An aspartate on one of the target's strands stood out at this site, its carboxylate shared between two neighbouring arginines of the starting binder. The target was a PilZ domain protein from Paraliobacillus, and the binder an 82-residue helical minibinder. All structures and changes in binding described here came from computation, and none was checked by experiment.

Target sequence: MRYRRQESLRYQFPKPINGTFVILIDNIEQDKLHRSDAGNLQIIDLSPGGMKIGTDLDLPLDKKNYLLEISFMLGQEKVKMTGTIVWKKKRISGYYYGIEGLESEEKEQEIIDILKKLHLNEKKEEDS

Starting binder: MSPAEERREFRREYREFARQVPPTLEQAVLFLRLFNLIAAGKITEARIRRIIRRRRFSPRVKRVMARIMIRLLRREERRRRQ

The two are predicted to dock like this:
Amino acid sequence: MRYRRQESLRYQFPKPINGTFVILIDNIEQDKLHRSDAGNLQIIDLSPGGMKIGTDLDLPLDKKNYLLEISFMLGQEKVKMTGTIVWKKKRISGYYYGIEGLESEEKEQEIIDILKKLHLNEKKEEDS
Amino acid sequence: MSPAEERREFRREYREFARQVPPTLEQAVLFLRLFNLIAAGKITEARIRRIIRRRRFSPRVKRVMARIMIRLLRREERRRRQ
Repeated sequence: MRYRRQESLRYQFPKPINGTFVILIDNIEQDKLHRSDAGNLQIIDLSPGGMKIGTDLDLPLDKKNYLLEISFMLGQEKVKMTGTIVWKKKRISGYYYGIEGLESEEKEQEIIDILKKLHLNEKKEEDS
Repeated sequence: MSPAEERREFRREYREFARQVPPTLEQAVLFLRLFNLIAAGKITEARIRRIIRRRRFSPRVKRVMARIMIRLLRREERRRRQ
């Protein structure tokens, strides 16, 4: 088993979590941010610095001029992560994407705390 | 430079930016766009300065962003002369 510090806190959800995303692009000609309509995705796993997601949308990896703002609920907690796509895999139906987050150290710590709770809850269910 | 090396450079420079001025989404997306234009050799110093100047960012954000981008531009220009 091989992992890095943040990889040891990676949590694969028992069932993927439904969430939404917005594509963010800078429009240099108009000096402003362009936000897409929200799309649907599934969050497959979460780590302090990123996530694995699934969607039917074919998002371009080679253009690199956009960010994803991803939102989902863990219980009553709303989780948001903004990041870039770092890898893409075609599946039988849709695509998986690896997302590298652009979060501050403070936001990463909030995600770490969430992940610790998720791992503790999983351990309690196994000890039943 | 490989895609993995570009990603590491982006993360390093973005974290320097974020450490100095916690960025809004608008600032993060512009940072990404300018980084990619510089890496592709598709932008000049004058245009970088003009783009940043026209944004509704604080003077501190404008100064920090411009400093990082001009440094990156000069580094990229040195690489291309090799």

That aspartate was Asp31, paired with binder Arg54 and Arg55. The binder's second helix lay over target Leu24, Leu33 and Leu67, while its first ran past Val86, Glu100 and Leu102. Each mutant was built on the current lead, initially the starting design, and compared with it.

## Mutant 1: R7Y and R55M

R7Y with R55M was predicted to weaken binding greatly. Binder Arg7 had rested on target Val86, and Arg55, in a loop, had formed salt bridges to target Asp26 and Asp31. Methionine cannot make those bridges, but the mutant had no reliable placement, and the two mutations could not be separated.

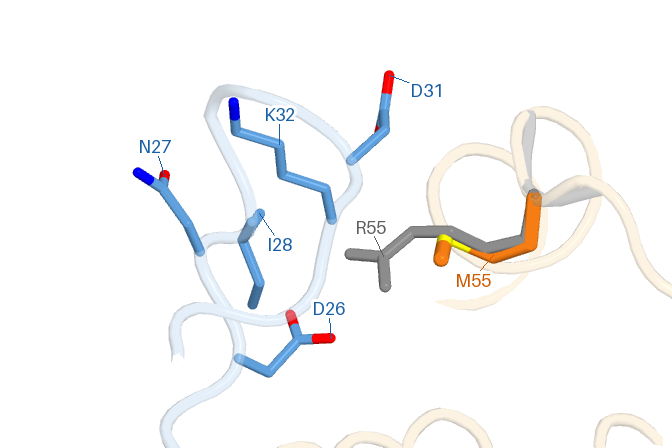
R55M laid onto the earlier pose near target Asp26 and Asp31, with the old side chain gray, the new one orange and target residues blue. Throughout, dashed lines are the polar contacts of just the one model drawn; only those that persist from model to model count as bonds in the text.

## Mutant 2: A28W

With A28W, predicted binding was much weaker. Ala28, in the binder's second helix, had only grazed target Leu67, whereas tryptophan pressed against Leu67, Thr82, Leu102 and Glu103. Despite the added contact, the ring was probably too bulky to let the helix sit well.

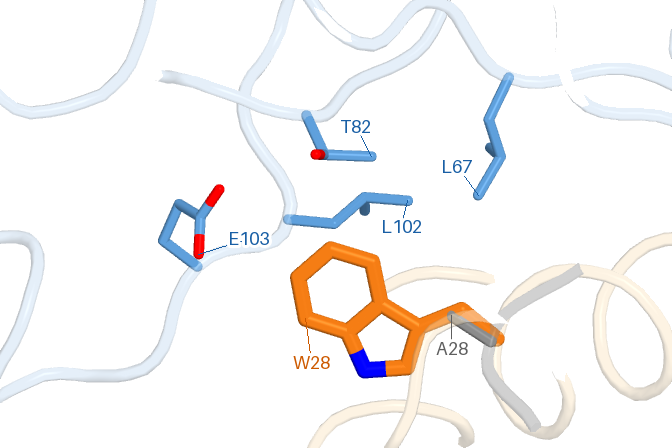
A28W with target Leu67, Thr82, Leu102 and Glu103.

## Mutant 3: A28W and R55N

The A28W and R55N mutant was predicted to bind far worse. It combined the bulky ring near target Leu67 with loss of the charge facing Asp26 and Asp31, and no dependable complex emerged. Tryptophan had been costly alone, so asparagine's share was unclear.

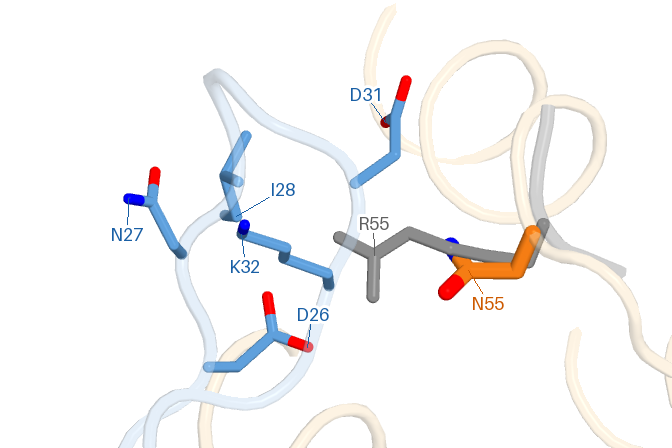
R55N laid onto the earlier pose near target Asp26 and Asp31.

## Mutant 4: R11K

R11K left predicted binding essentially unchanged. Lysine kept the first helix's packing and salt bridge with target Glu100 but dropped arginine's hydrogen bond to the Gly101 backbone, suggesting that this bond mattered little.

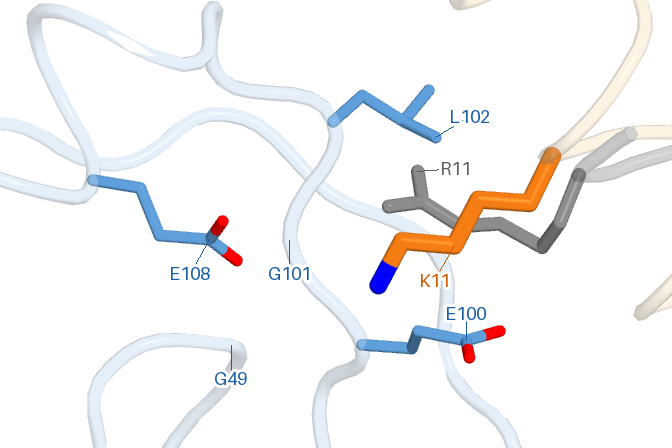
R11K with target Glu100 and Gly101.

## Mutant 5: R55S

R55S alone was predicted to weaken binding sharply. Serine has neither the reach nor the charge to span target Asp26 and Asp31, and the binder could no longer be placed with confidence. The arginine appeared to act as an anchor.

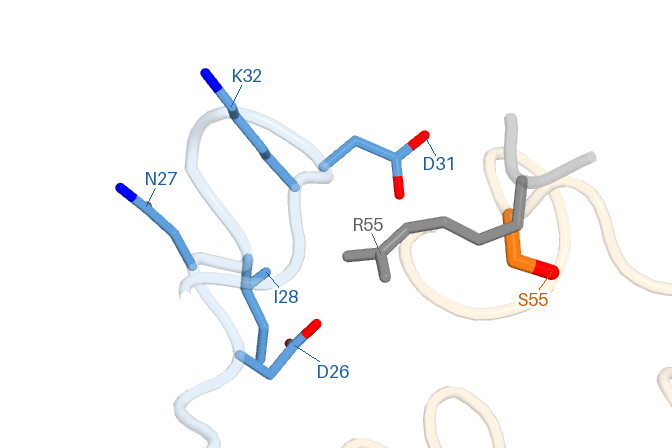
R55S with target Asp26 and Asp31.

## Mutant 6: L32T

Predicted binding was weaker with L32T. From the second helix, Leu32 had covered target Asn65, Tyr66 and Leu67; threonine reached only Leu67, and binder Arg33 also lost its packing on Asn65. A short, polar side chain seemed unable to fill this space.

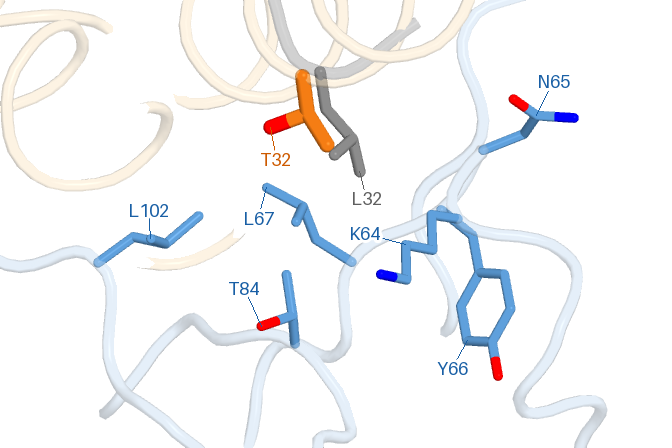
L32T with target Asn65, Tyr66 and Leu67.

## Mutant 7: E6R and R7A

E6R with R7A made no appreciable difference to predicted binding. The salt bridge from binder Glu6 to target Lys64 disappeared, and Ala7 merely brushed Val86, where arginine had packed. This end of the first helix apparently contributed little.

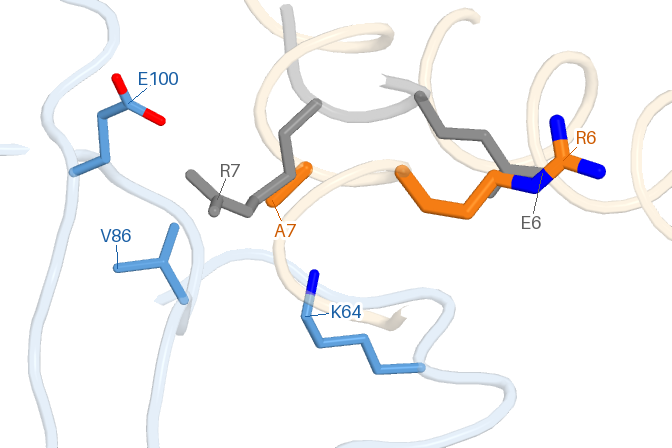
E6R and R7A with target Lys64, Val86 and Glu100.

## Mutant 8: L25P and N36S

Together, L25P and N36S were predicted to strengthen binding, and the mutant became the current lead. Pro25 only skimmed target Leu24 and Thr82, where leucine had packed, while Ser36 kept asparagine's hydrogen bond to the Lys64 backbone. Binder Tyr14 gained a hydrogen bond to the target's Leu102 backbone, and binder Leu32 now reached Lys64. Smaller side chains may have let the second helix settle, and proline often suits a helix's first turn, but neither mutation was tested alone.

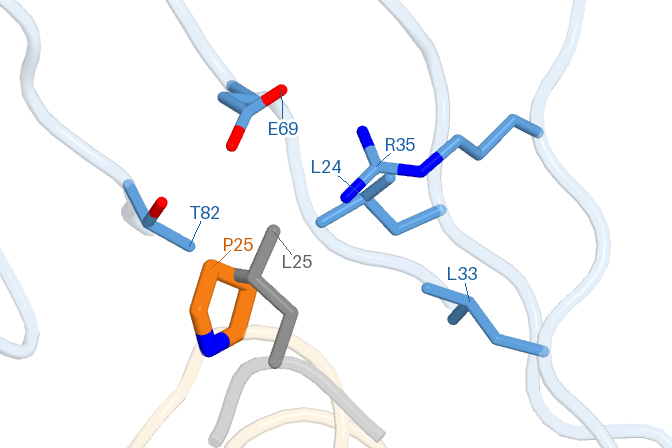
L25P with target Leu24, Glu69 and Thr82.

## Mutant 9: R55S

On the new lead, R55S again gave much weaker predicted binding. Serine made no lasting contact in place of the bridges to target Asp26 and Asp31. Although binder Ser36 gained packing on Lys64, binder Tyr14 lost its hydrogen bond, and binder Val29 and Leu30 came away from target Ile25 and Asp26, respectively. Arg55 thus seemed to steady the wider interface.

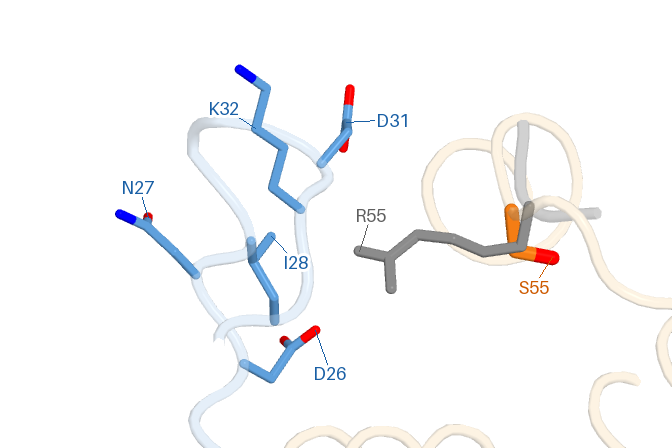
R55S beside target Asp26 and Asp31.

## Mutant 10: V29A

The V29A mutant was predicted to bind better and took over as the current lead. Valine, in the second helix, had packed against target Leu24, Ile25, Asp26, Leu33 and Leu67; alanine touched the last three only lightly. The lost contacts did not explain the gain, though alanine favours helices and may have eased crowding.

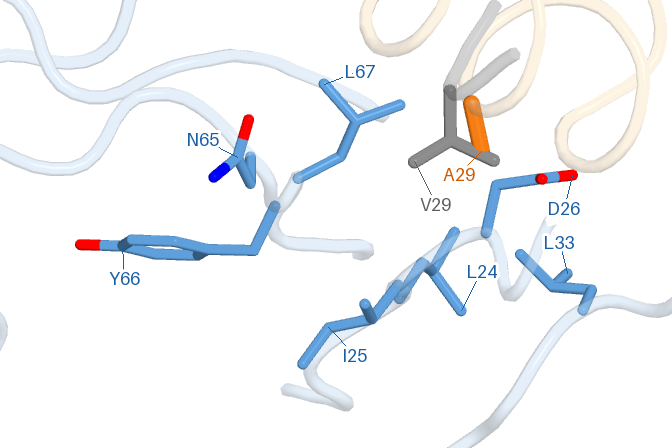
V29A with target Leu24, Ile25, Asp26, Leu33 and Leu67.

## Mutant 11: R11L and I70A

R11L with I70A was predicted to strengthen binding, and both were carried forward. Leu11 still packed on target Glu100, while binder Arg15 took up the salt bridge to it. Position 70, in the fourth helix, had no persistent target contact before or after. The rearrangement around Glu100 was a plausible cause, but an indirect effect of I70A remained possible.

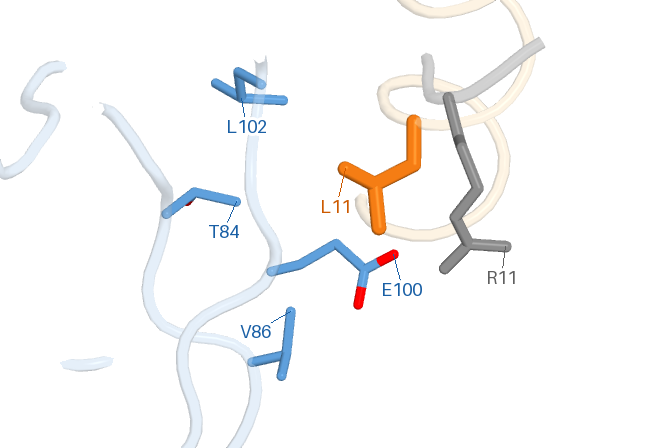
R11L with target Val86, Glu100 and Leu102.

## Mutant 12: A28S and L32M

Combining A28S and L32M gave weaker predicted binding. Ser28 lightly touched target Leu67, as alanine had, and also Leu102. Met32 matched leucine's coverage of target Lys64 through Leu67, but binder Ser36 lost its hydrogen bond to Lys64. Either a hydroxyl among leucines or methionine's different shape could have been responsible.

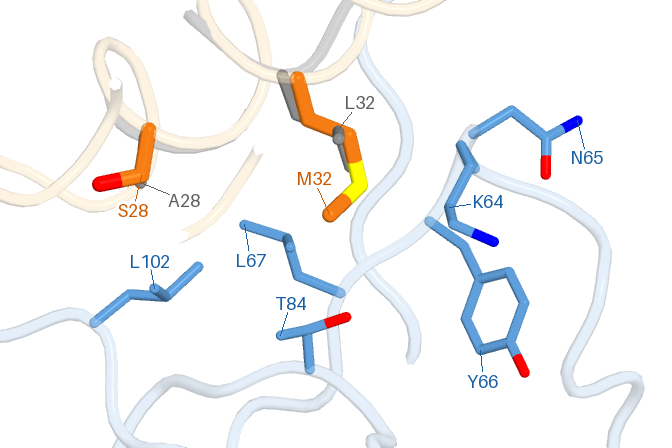
A28S and L32M with target Lys64 through Leu67 and Leu102.

## Mutant 13: R7L and L37Y

With R7L and L37Y, predicted binding stayed about level. Leu7 packed on target Val86 as arginine had, and Tyr37, in the second helix, leaned on target Ile28, which leucine had scarcely reached. The extra packing brought no evident benefit, and neither mutation was kept.

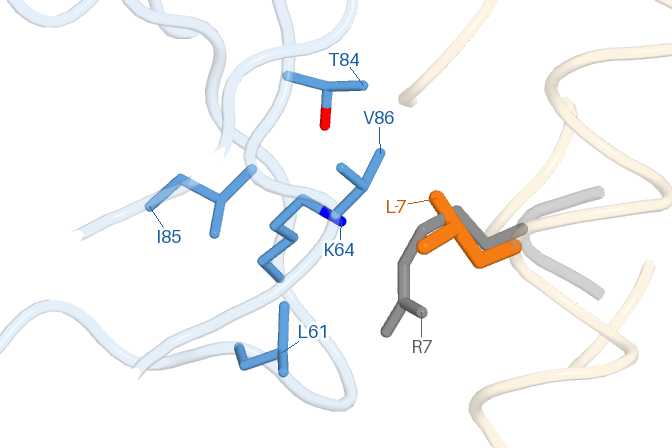
R7L with target Val86 and its neighbours.

## Mutant 14: L32D and R33L

L32D with R33L was predicted to bind much worse. Binder Leu32 had lain along target Lys64 through Leu67, and Arg33 against target Ile28; the mutant had no trustworthy placement. Burying a carboxylate at leucine's position was a likely penalty, though R33L may have contributed.

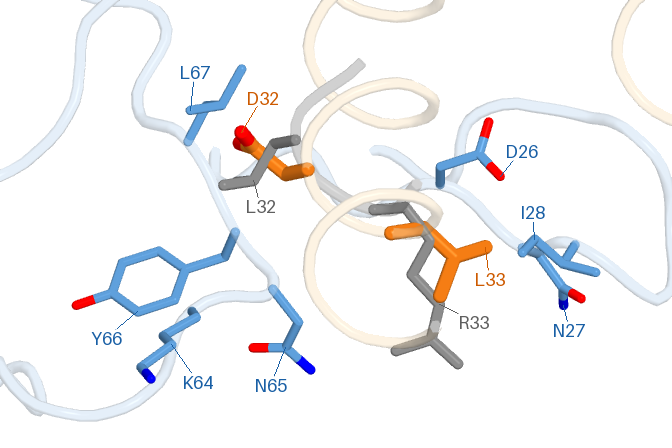
L32D and R33L laid onto the earlier pose near target Ile28 and Lys64 through Leu67.

## Mutant 15: R15N

Predicted binding hardly moved with R15N. Asparagine gave up the salt bridge to target Glu100 and found no stable partner. Since position 11 was already leucine, the first helix seemed not to need an ion pair there.

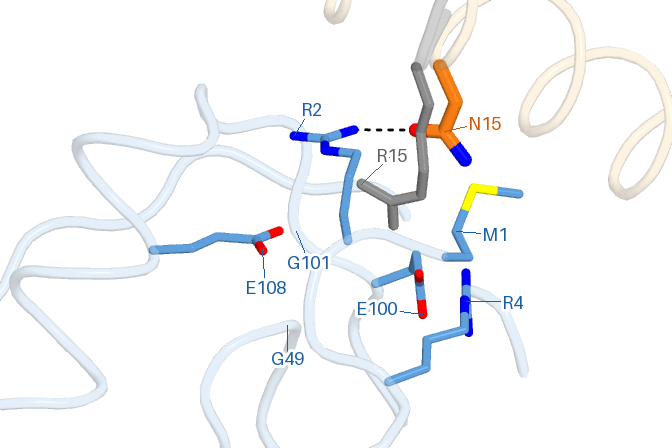
R15N with target Glu100 and Glu108.

## Mutant 16: P25E and R54Q

P25E with R54Q was predicted to weaken binding. Where proline had made only glancing contacts, Glu25 packed on target Leu24, Glu69 and Thr82, bridged to Arg35 and hydrogen-bonded to Thr82, but brought its charge close to Glu69. Gln54, in the third helix, lost arginine's salt bridge to target Asp31. Repulsion, the lost bridge or both may have outweighed the new contacts.

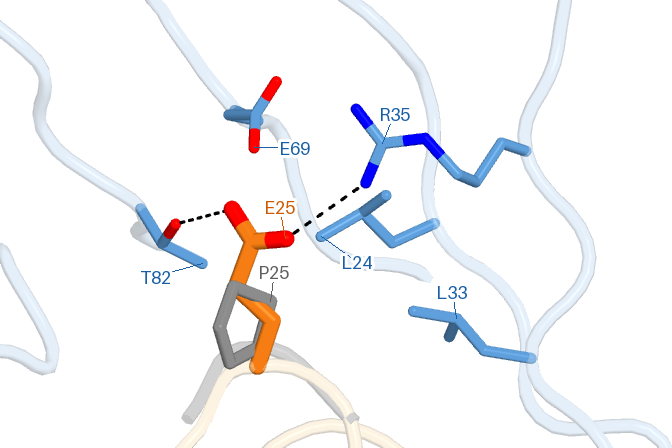
P25E with target Leu24, Arg35, Glu69 and Thr82.

## The final design

Mutant 11 was the best overall, carrying R11L, L25P, V29A, N36S and I70A. It was predicted to bind far better than the starting design, with a confidently modelled interface.

Final binder: MSPAEERREFLREYREFARQVPPTPEQAALFLRLFSLIAAGKITEARIRRIIRRRRFSPRVKRVMARIMARLLRREERRRRQ

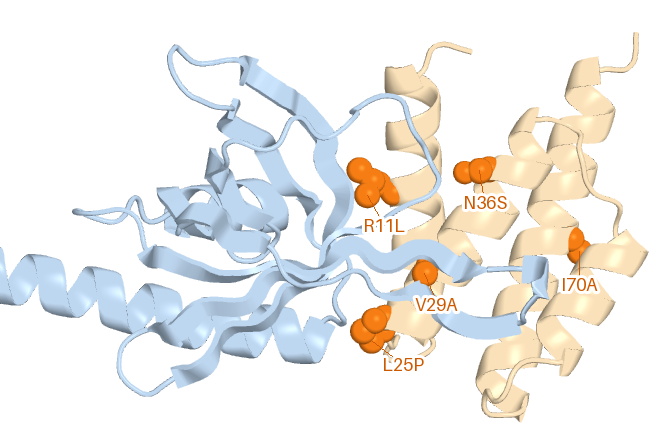
The final complex, with the target pale blue, the binder pale orange and side chains that differ from the start as orange spheres.

## What the target wanted

The predictions favoured two anchors above all: a long, positive side chain at binder position 55, spanning target Asp26 and Asp31, and leucine at 32, along target Lys64 through Leu67. Around Leu32 they favoured compact residues, with alanine at 28 and 29, and Pro25 and Ser36 as a pair.

Binder Phe10 and Tyr14 on target Leu102, Ile51 on Ile28 and Arg47 opposite Glu29 persisted but were never varied, and Arg54 was never changed alone. Positions 6, 7, 11 and 15 looked tolerant, with their salt bridges apparently dispensable.

The predictions argued against removing Arg55, placing a large ring at 28 or putting a short polar residue at 32, and less certainly against an acid facing target Glu69. Throughout, a comfortable fit seemed to matter more than additional contact.